Designing a nanobody against a thyroglobulin type-1 domain

A tryptophan stands out from a helix in this type-1 domain of human thyroglobulin, the precursor of thyroid hormones. Its broad ring and the nearby leucines offer a binder a greasy patch, with charged residues on either side.

The target sequence is: PTTCEKSRTSGLLSSWKQARSQENPSPKDLFVPACLETGEYARLQASGAGTWCVDPASGEELRPGSSSSAQC

The starting nanobody is: EVQLVESGGGLVQPGGSLRLSCAASGFIFRLNFMSWVRQAPGKGLEWVATIFPGSGTRDYVDSVKGRFTISRDNAKKSLYLQMNSLRAEDTAVYYCAKTTYTYSYGFSYYRGQGTLVTVSS

Modelled complex:
Amino acid sequence: PTTCEKSRTSGLLSSWKQARSQENPSPKDLFVPACLETGEYARLQASGAGTWCVDPASGEELRPGSSSSAQC
Amino acid sequence: EVQLVESGGGLVQPGGSLRLSCAASGFIFRLNFMSWVRQAPGKGLEWVATIFPGSGTRDYVDSVKGRFTISRDNAKKSLYLQMNSLRAEDTAVYYCAKTTYTYSYGFSYYRGQGTLVTVSS
Repeated sequence: PTTCEKSRTSGLLSSWKQARSQENPSPKDLFVPACLETGEYARLQASGAGTWCVDPASGEELRPGSSSSAQC
Repeated sequence: EVQLVESGGGLVQPGGSLRLSCAASGFIFRLNFMSWVRQAPGKGLEWVATIFPGSGTRDYVDSVKGRFTISRDNAKKSLYLQMNSLRAEDTAVYYCAKTTYTYSYGFSYYRGQGTLVTVSS
């Protein structure tokens, strides 16, 4: 599995374990990335806190504050 | 659009077995964890079992542990529930569910129309 797929599975498992055990870390610590069918990260990522753009291969956040209005 | 179609329900005597199936479409099946949930007549929705991507971790409600087995076939985009040693209290409509997590609500379900399981003499 790709880096995105591993991260997604880990995030889902951690989220589930917390729900089942009623442990309560901050919800923002429970990232579940969106992956393309190819296994790369989707360029647009989202959580309860908002959306941001990432590099599809690495999943690293692209620098916010770009002067371009181009979408991810 | 997400579609989930359950089958395999029916009438069975206590101690008997059934195998439920679910055909999934409209989402990337192999990347999503999947669940079975059930609703007994006049009751609320009860989580039964969950299986994680890559045929990994499985989790069950205590009342079905050792009797039910959840499994998946990613190539066929199918989810299964093998139910053994059935009891009257297992009587319910069983739903296949794509399980969704959000920070605000935790886990919630996108479910199909269900398949009825009746365990009765």

Residues are numbered sequentially along each chain, not by an antibody scheme. All structures and binding effects here are computed predictions, not experimental measurements.

The tryptophan is target W16, and binder F33, W47, T50, F52, D59 and F107 surround it at the start. Each design modifies the parent sequence, meaning the best one so far, and its mutations carry forward only if it becomes the new parent.

The first design combines I28→T and N32→H in CDR1 with S55→D in CDR2, and predicted affinity falls. Beforehand, binder I28 rests against target E37, binder N32 grazes target R8, and binder S55 has no lasting contact. The mutant cannot be placed reliably on the target, so its contacts offer no explanation.

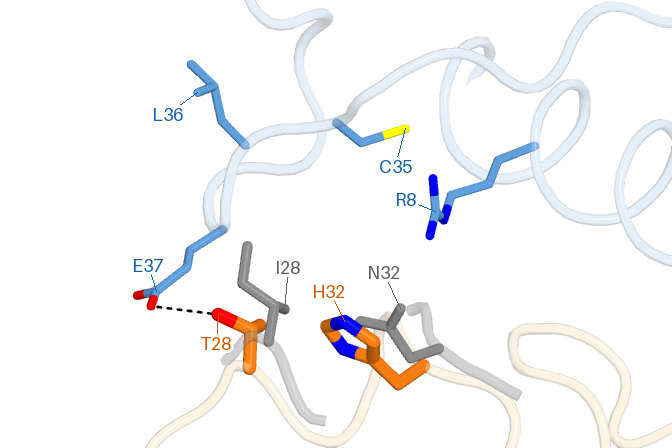
I28→T and N32→H near target R8, C35, L36 and E37, with old side chains in gray, new ones in orange and target residues in blue. Each close-up shows one of several predicted models, with close polar atoms joined by dashes; some don't hold up in repeat predictions, and the text doesn't count them.

With I28→T alone, predicted affinity is about the same. The pose is again uncertain, so the fate of the contact with target E37 is unknown. Still, the smaller, more polar threonine seems unlikely to account for the previous predicted loss by itself.

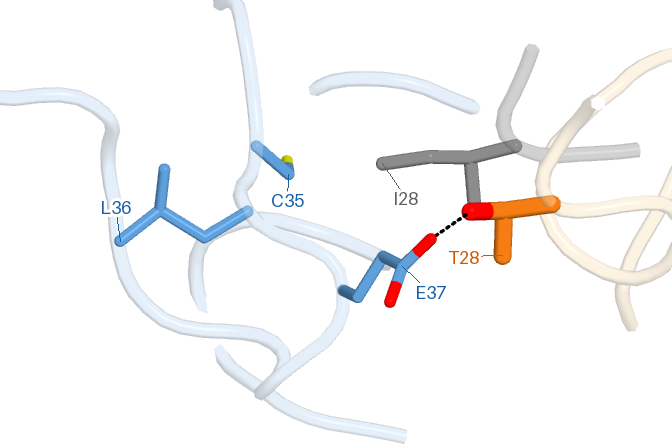
I28→T beside target C35, L36 and E37.

Y103→V in CDR3 makes little difference to the modelled interaction. The tyrosine hydrogen-bonds to the backbone of target L30 and lies against target S47 and G48. Valine has neither the hydroxyl nor the reach, and without a dependable pose it is unclear why that is tolerated.

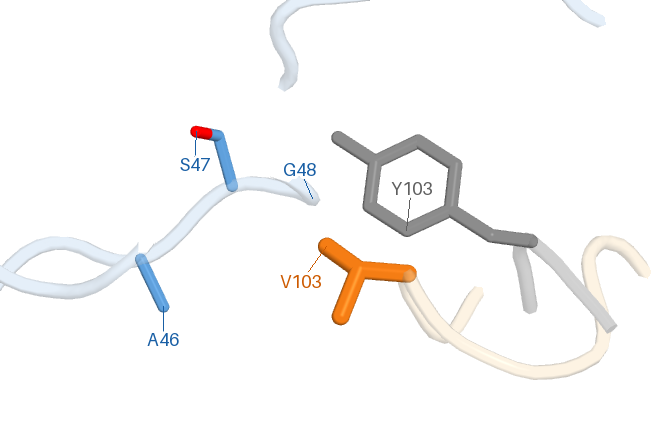
Y103→V near target A46, S47 and G48, with the old binder laid onto the new pose.

Next comes L31→V in CDR1, which leaves predicted affinity roughly level. The leucine touches target E5 and C35, while its backbone hydrogen-bonds to target R8. A backbone bond could survive a shorter side chain, but the valine's position is too uncertain to confirm this.

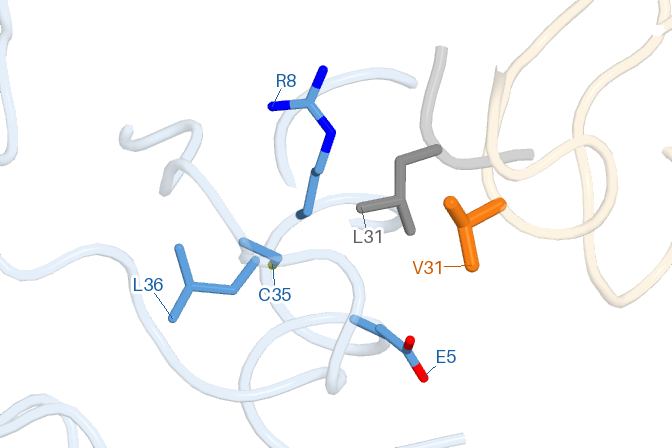
L31→V among target E5, R8, C35 and L36.

Together, F33→M in CDR1, G54→Y in CDR2 and Y109→H in CDR3 bring a large predicted gain, and this design becomes the parent sequence. Binder M33 keeps the phenylalanine's contacts with target L12 and W16, where a flexible chain may fit more easily than a rigid ring. Binder Y54 reaches target P1 and E5 and hydrogen-bonds to the latter, whereas glycine had no stable contact. Meanwhile, binder L31 loses target E5, and binder H109 gives up the tyrosine's faint touch on target W16. This design cannot tell us which mutation deserves the credit.

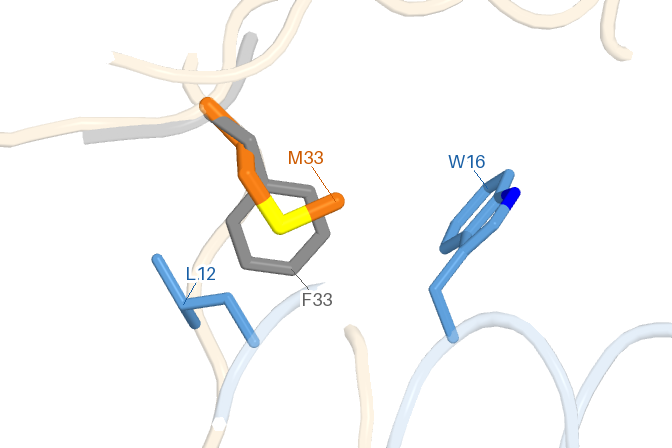
F33→M beside target L12 and W16.

T57→P in CDR2 gives neither a predicted gain nor a loss. Proline settles against target L13, which threonine only brushes in this parent, and binder Y103 adds a hydrogen bond to the backbone of target A46. Extra contacts need not mean higher predicted affinity.

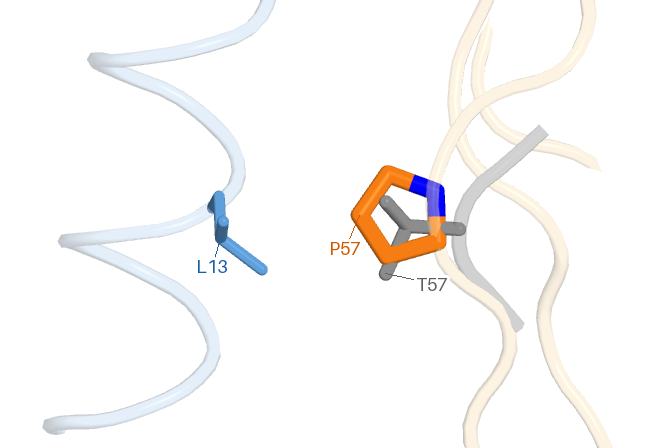
T57→P next to target L13.

After Y101→F in CDR3, predicted affinity is slightly higher, and the mutation joins the parent sequence. Both rings sit against target S15 and V32. The contacts do not explain the difference, though dropping the hydroxyl may spare the cost of partly burying a polar group.

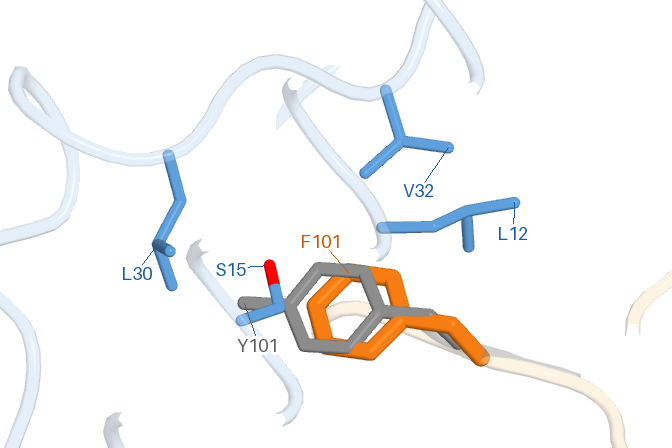
Y101→F with target L12, S15, L30 and V32.

The design carrying P53→D in CDR2 is expected to be a weaker binder. Proline leans on target L12, while aspartate instead contacts target T9 and hydrogen-bonds to it. Next door, binder Y54 gains contact with target T9 but loses its hydrogen bond to target E5. The new polar bond probably fails to repay the loss of nonpolar packing and of proline's hold on the loop's shape.

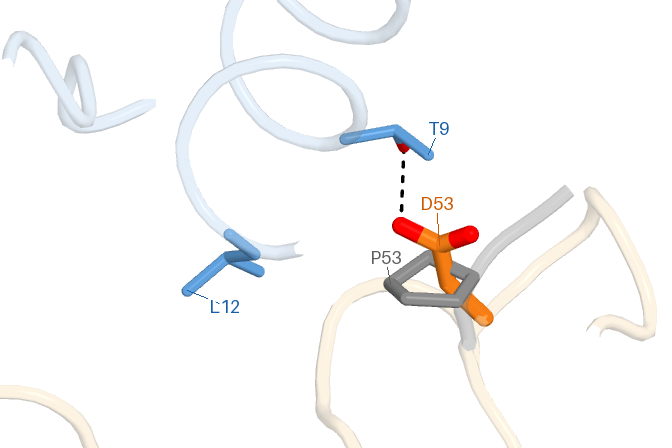
P53→D near target T9 and L12.

With T99→V in CDR3, the modelled interaction gets weaker. Threonine just reaches target W16, and the similarly sized valine makes no persistent contact. Among other shifts, the backbone of binder Y60 loses its hydrogen bond to target R20. The effect may be indirect, with the threonine hydroxyl helping to position the loop.

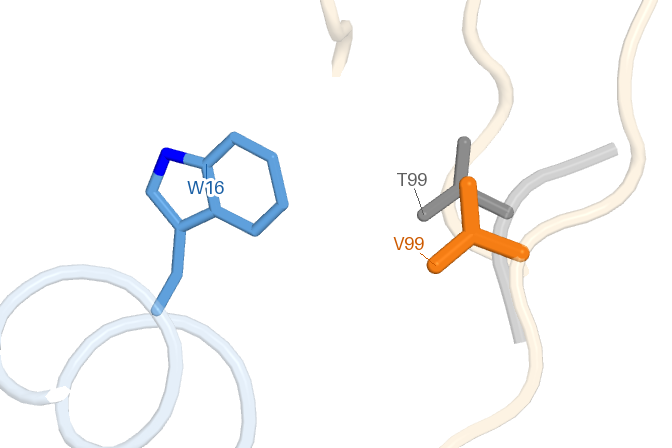
T99→V near target W16.

F107→L in CDR3 keeps predicted affinity about where it was. Phenylalanine covers target S15, W16 and A19, and leucine retains S15 and W16. Other contacts shuffle, with binder M33 leaving target W16 and binder N32 bonding to target R8. A sizeable nonpolar side chain appears sufficient here, even without a ring.

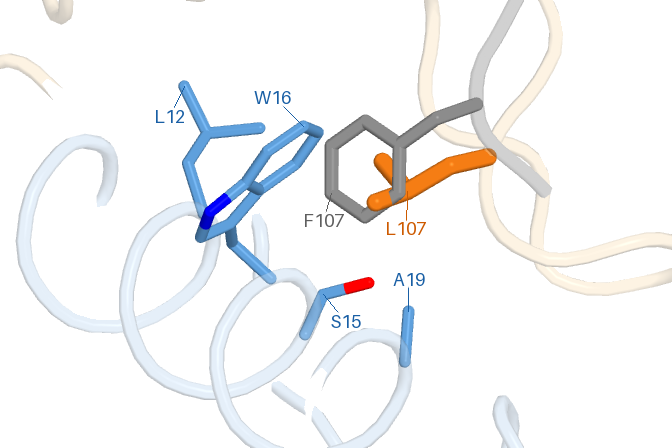
F107→L against target L12, S15, W16 and A19.

For F52→I in CDR2, the modelled interaction is essentially as strong as before. The ring spans target L12, L13 and W16, whereas isoleucine reaches only L13. A new hydrogen bond from the backbone of binder P53 to target T9 may offset the reduced coverage.

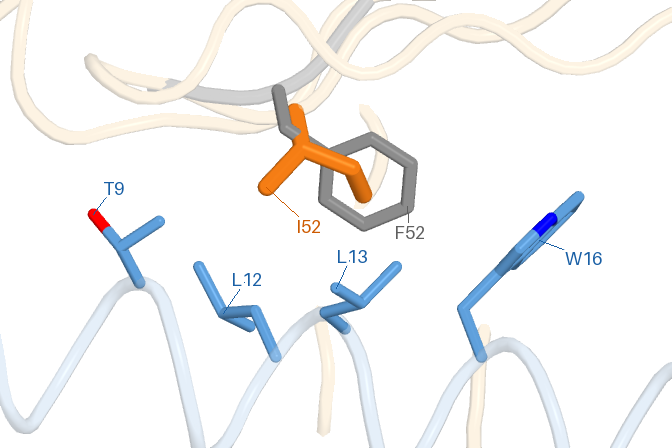
F52→I with target T9, L12, L13 and W16.

S55→D, now on its own, has no appreciable effect on predicted affinity. Either residue only skims target T9, so the added charge can probably stay in water. This points toward N32→H as the trouble in the first design, although the parent differs and that mutation is not tested alone.

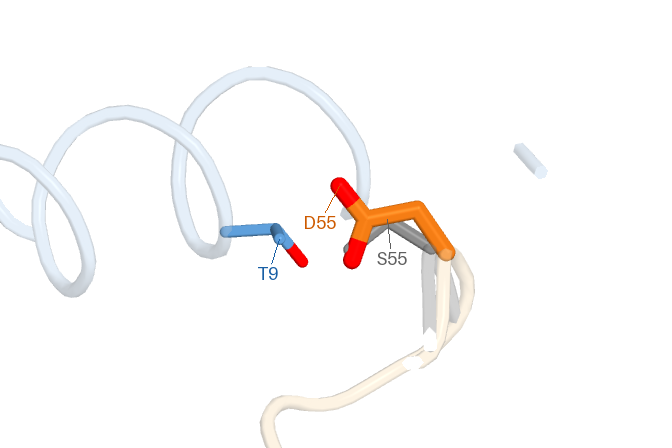
S55→D near target T9.

Under T57→D, predicted affinity holds steady. Aspartate lies against target L13, as threonine does in the current parent. Since both proline and a charged residue are accepted, the position probably sits on the exposed rim of the interface.

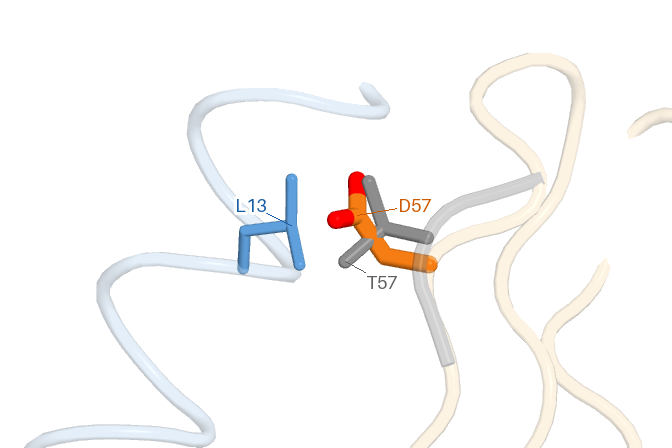
T57→D next to target L13.

T50→L in CDR2 produces a predicted loss. Both residues touch target W16, but with leucine present, binder M33 loses that tryptophan and binder Y54 parts from target E5. The larger side chain may crowd its neighbours out of place.

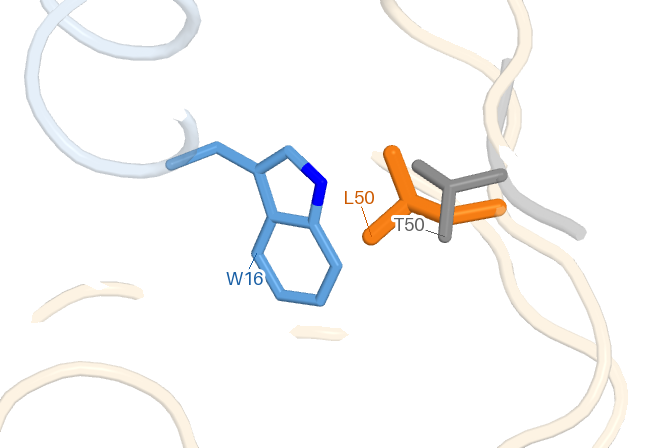
T50→L beside target W16.

When the mutation is F107→S, predicted affinity falls. Serine holds none of the ring's contacts with target S15, W16 and A19. The interface also rearranges, with binder Y103 and Y105 making new contacts at target G48 and Q18 while hydrogen bonds from binder Y54 and Y60 disappear. Given that leucine is tolerated, the likely problem is the missing nonpolar bulk against the helix.

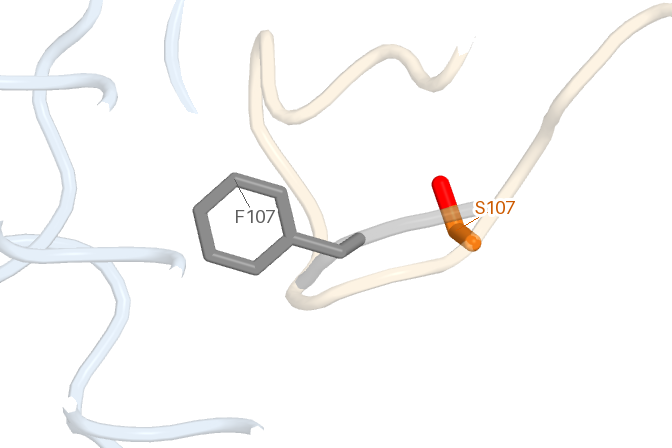
F107→S, with the old binder laid onto the new pose and no target residue close enough to draw.

T50→M makes the modelled interaction weaker. Methionine still meets target W16, and the scattered contact changes elsewhere give no clear cause. With both leucine and methionine lowering predicted affinity, this spot seems to favor threonine's small size, its hydroxyl, or both.

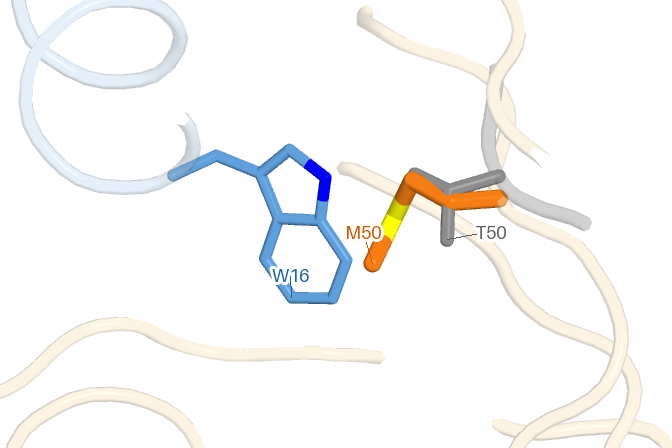
T50→M beside target W16.

Y54→G restores the original CDR2 glycine, and predicted affinity rises, so the mutation is kept. The tyrosine's contacts with target P1 and E5 vanish, hydrogen bond included, leaving only a glancing touch on target T9. Those contacts do not explain the gain, but glycine may let the turn after binder P53 relax. The result suggests that the earlier large predicted gain came from F33→M, Y109→H or both. It also cautions against blaming other outcomes on lost contacts of binder Y54.

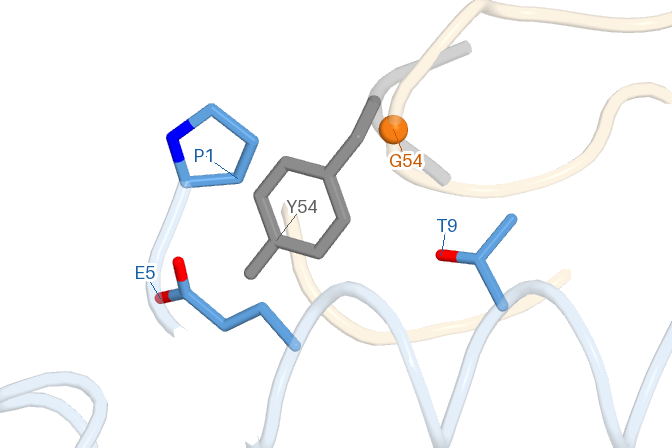
Y54→G near target P1, E5 and T9.

The best design overall is: EVQLVESGGGLVQPGGSLRLSCAASGFIFRLNMMSWVRQAPGKGLEWVATIFPGSGTRDYVDSVKGRFTISRDNAKKSLYLQMNSLRAEDTAVYYCAKTTFTYSYGFSHYRGQGTLVTVSS

It differs from the start by F33→M, Y101→F and Y109→H and is expected to be a much stronger binder, although its interface is predicted with only moderate confidence.

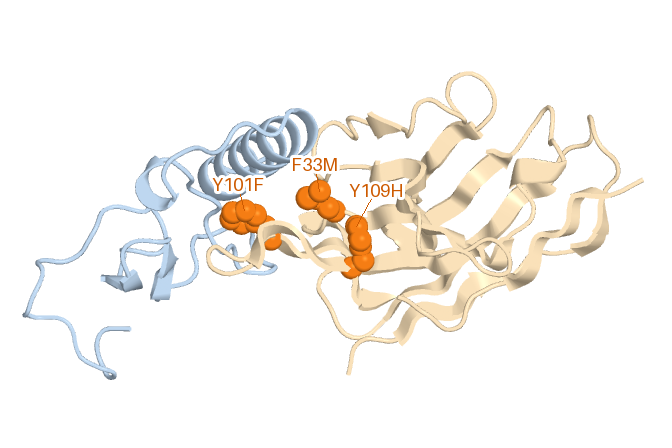
The whole final complex, with the target in pale blue, the binder in pale orange and side chains that differ from the start as orange spheres.

The predictions favor a binder that fits nonpolar side chains around target W16 and the helix face running through L12, L13, S15 and A19. Binder M33, W47, T50, F52, P53 and F107 form this core. Position 107 needs hydrophobic bulk, from phenylalanine or leucine, and position 52 accepts isoleucine. Methionine at 33 and histidine at 109 are best kept together, since their effects are never separated. Phenylalanine has a slight edge over tyrosine at binder position 101, facing target S15, L30 and V32.

Around that core, binder R30 forms a salt bridge with target E5, and binder D59 pairs with target R20 and hydrogen-bonds to target W16, though no design tests either residue. Binder positions 55 and 57 tolerate the substitutions tried, as do 28, 31 and 103 on less certain evidence. The predictions disfavor larger hydrophobic residues at 50, aspartate at 53, tyrosine at 54, valine at 99 and serine at 107. They favor keeping threonine at 50 and 99 and the proline and glycine at 53 and 54.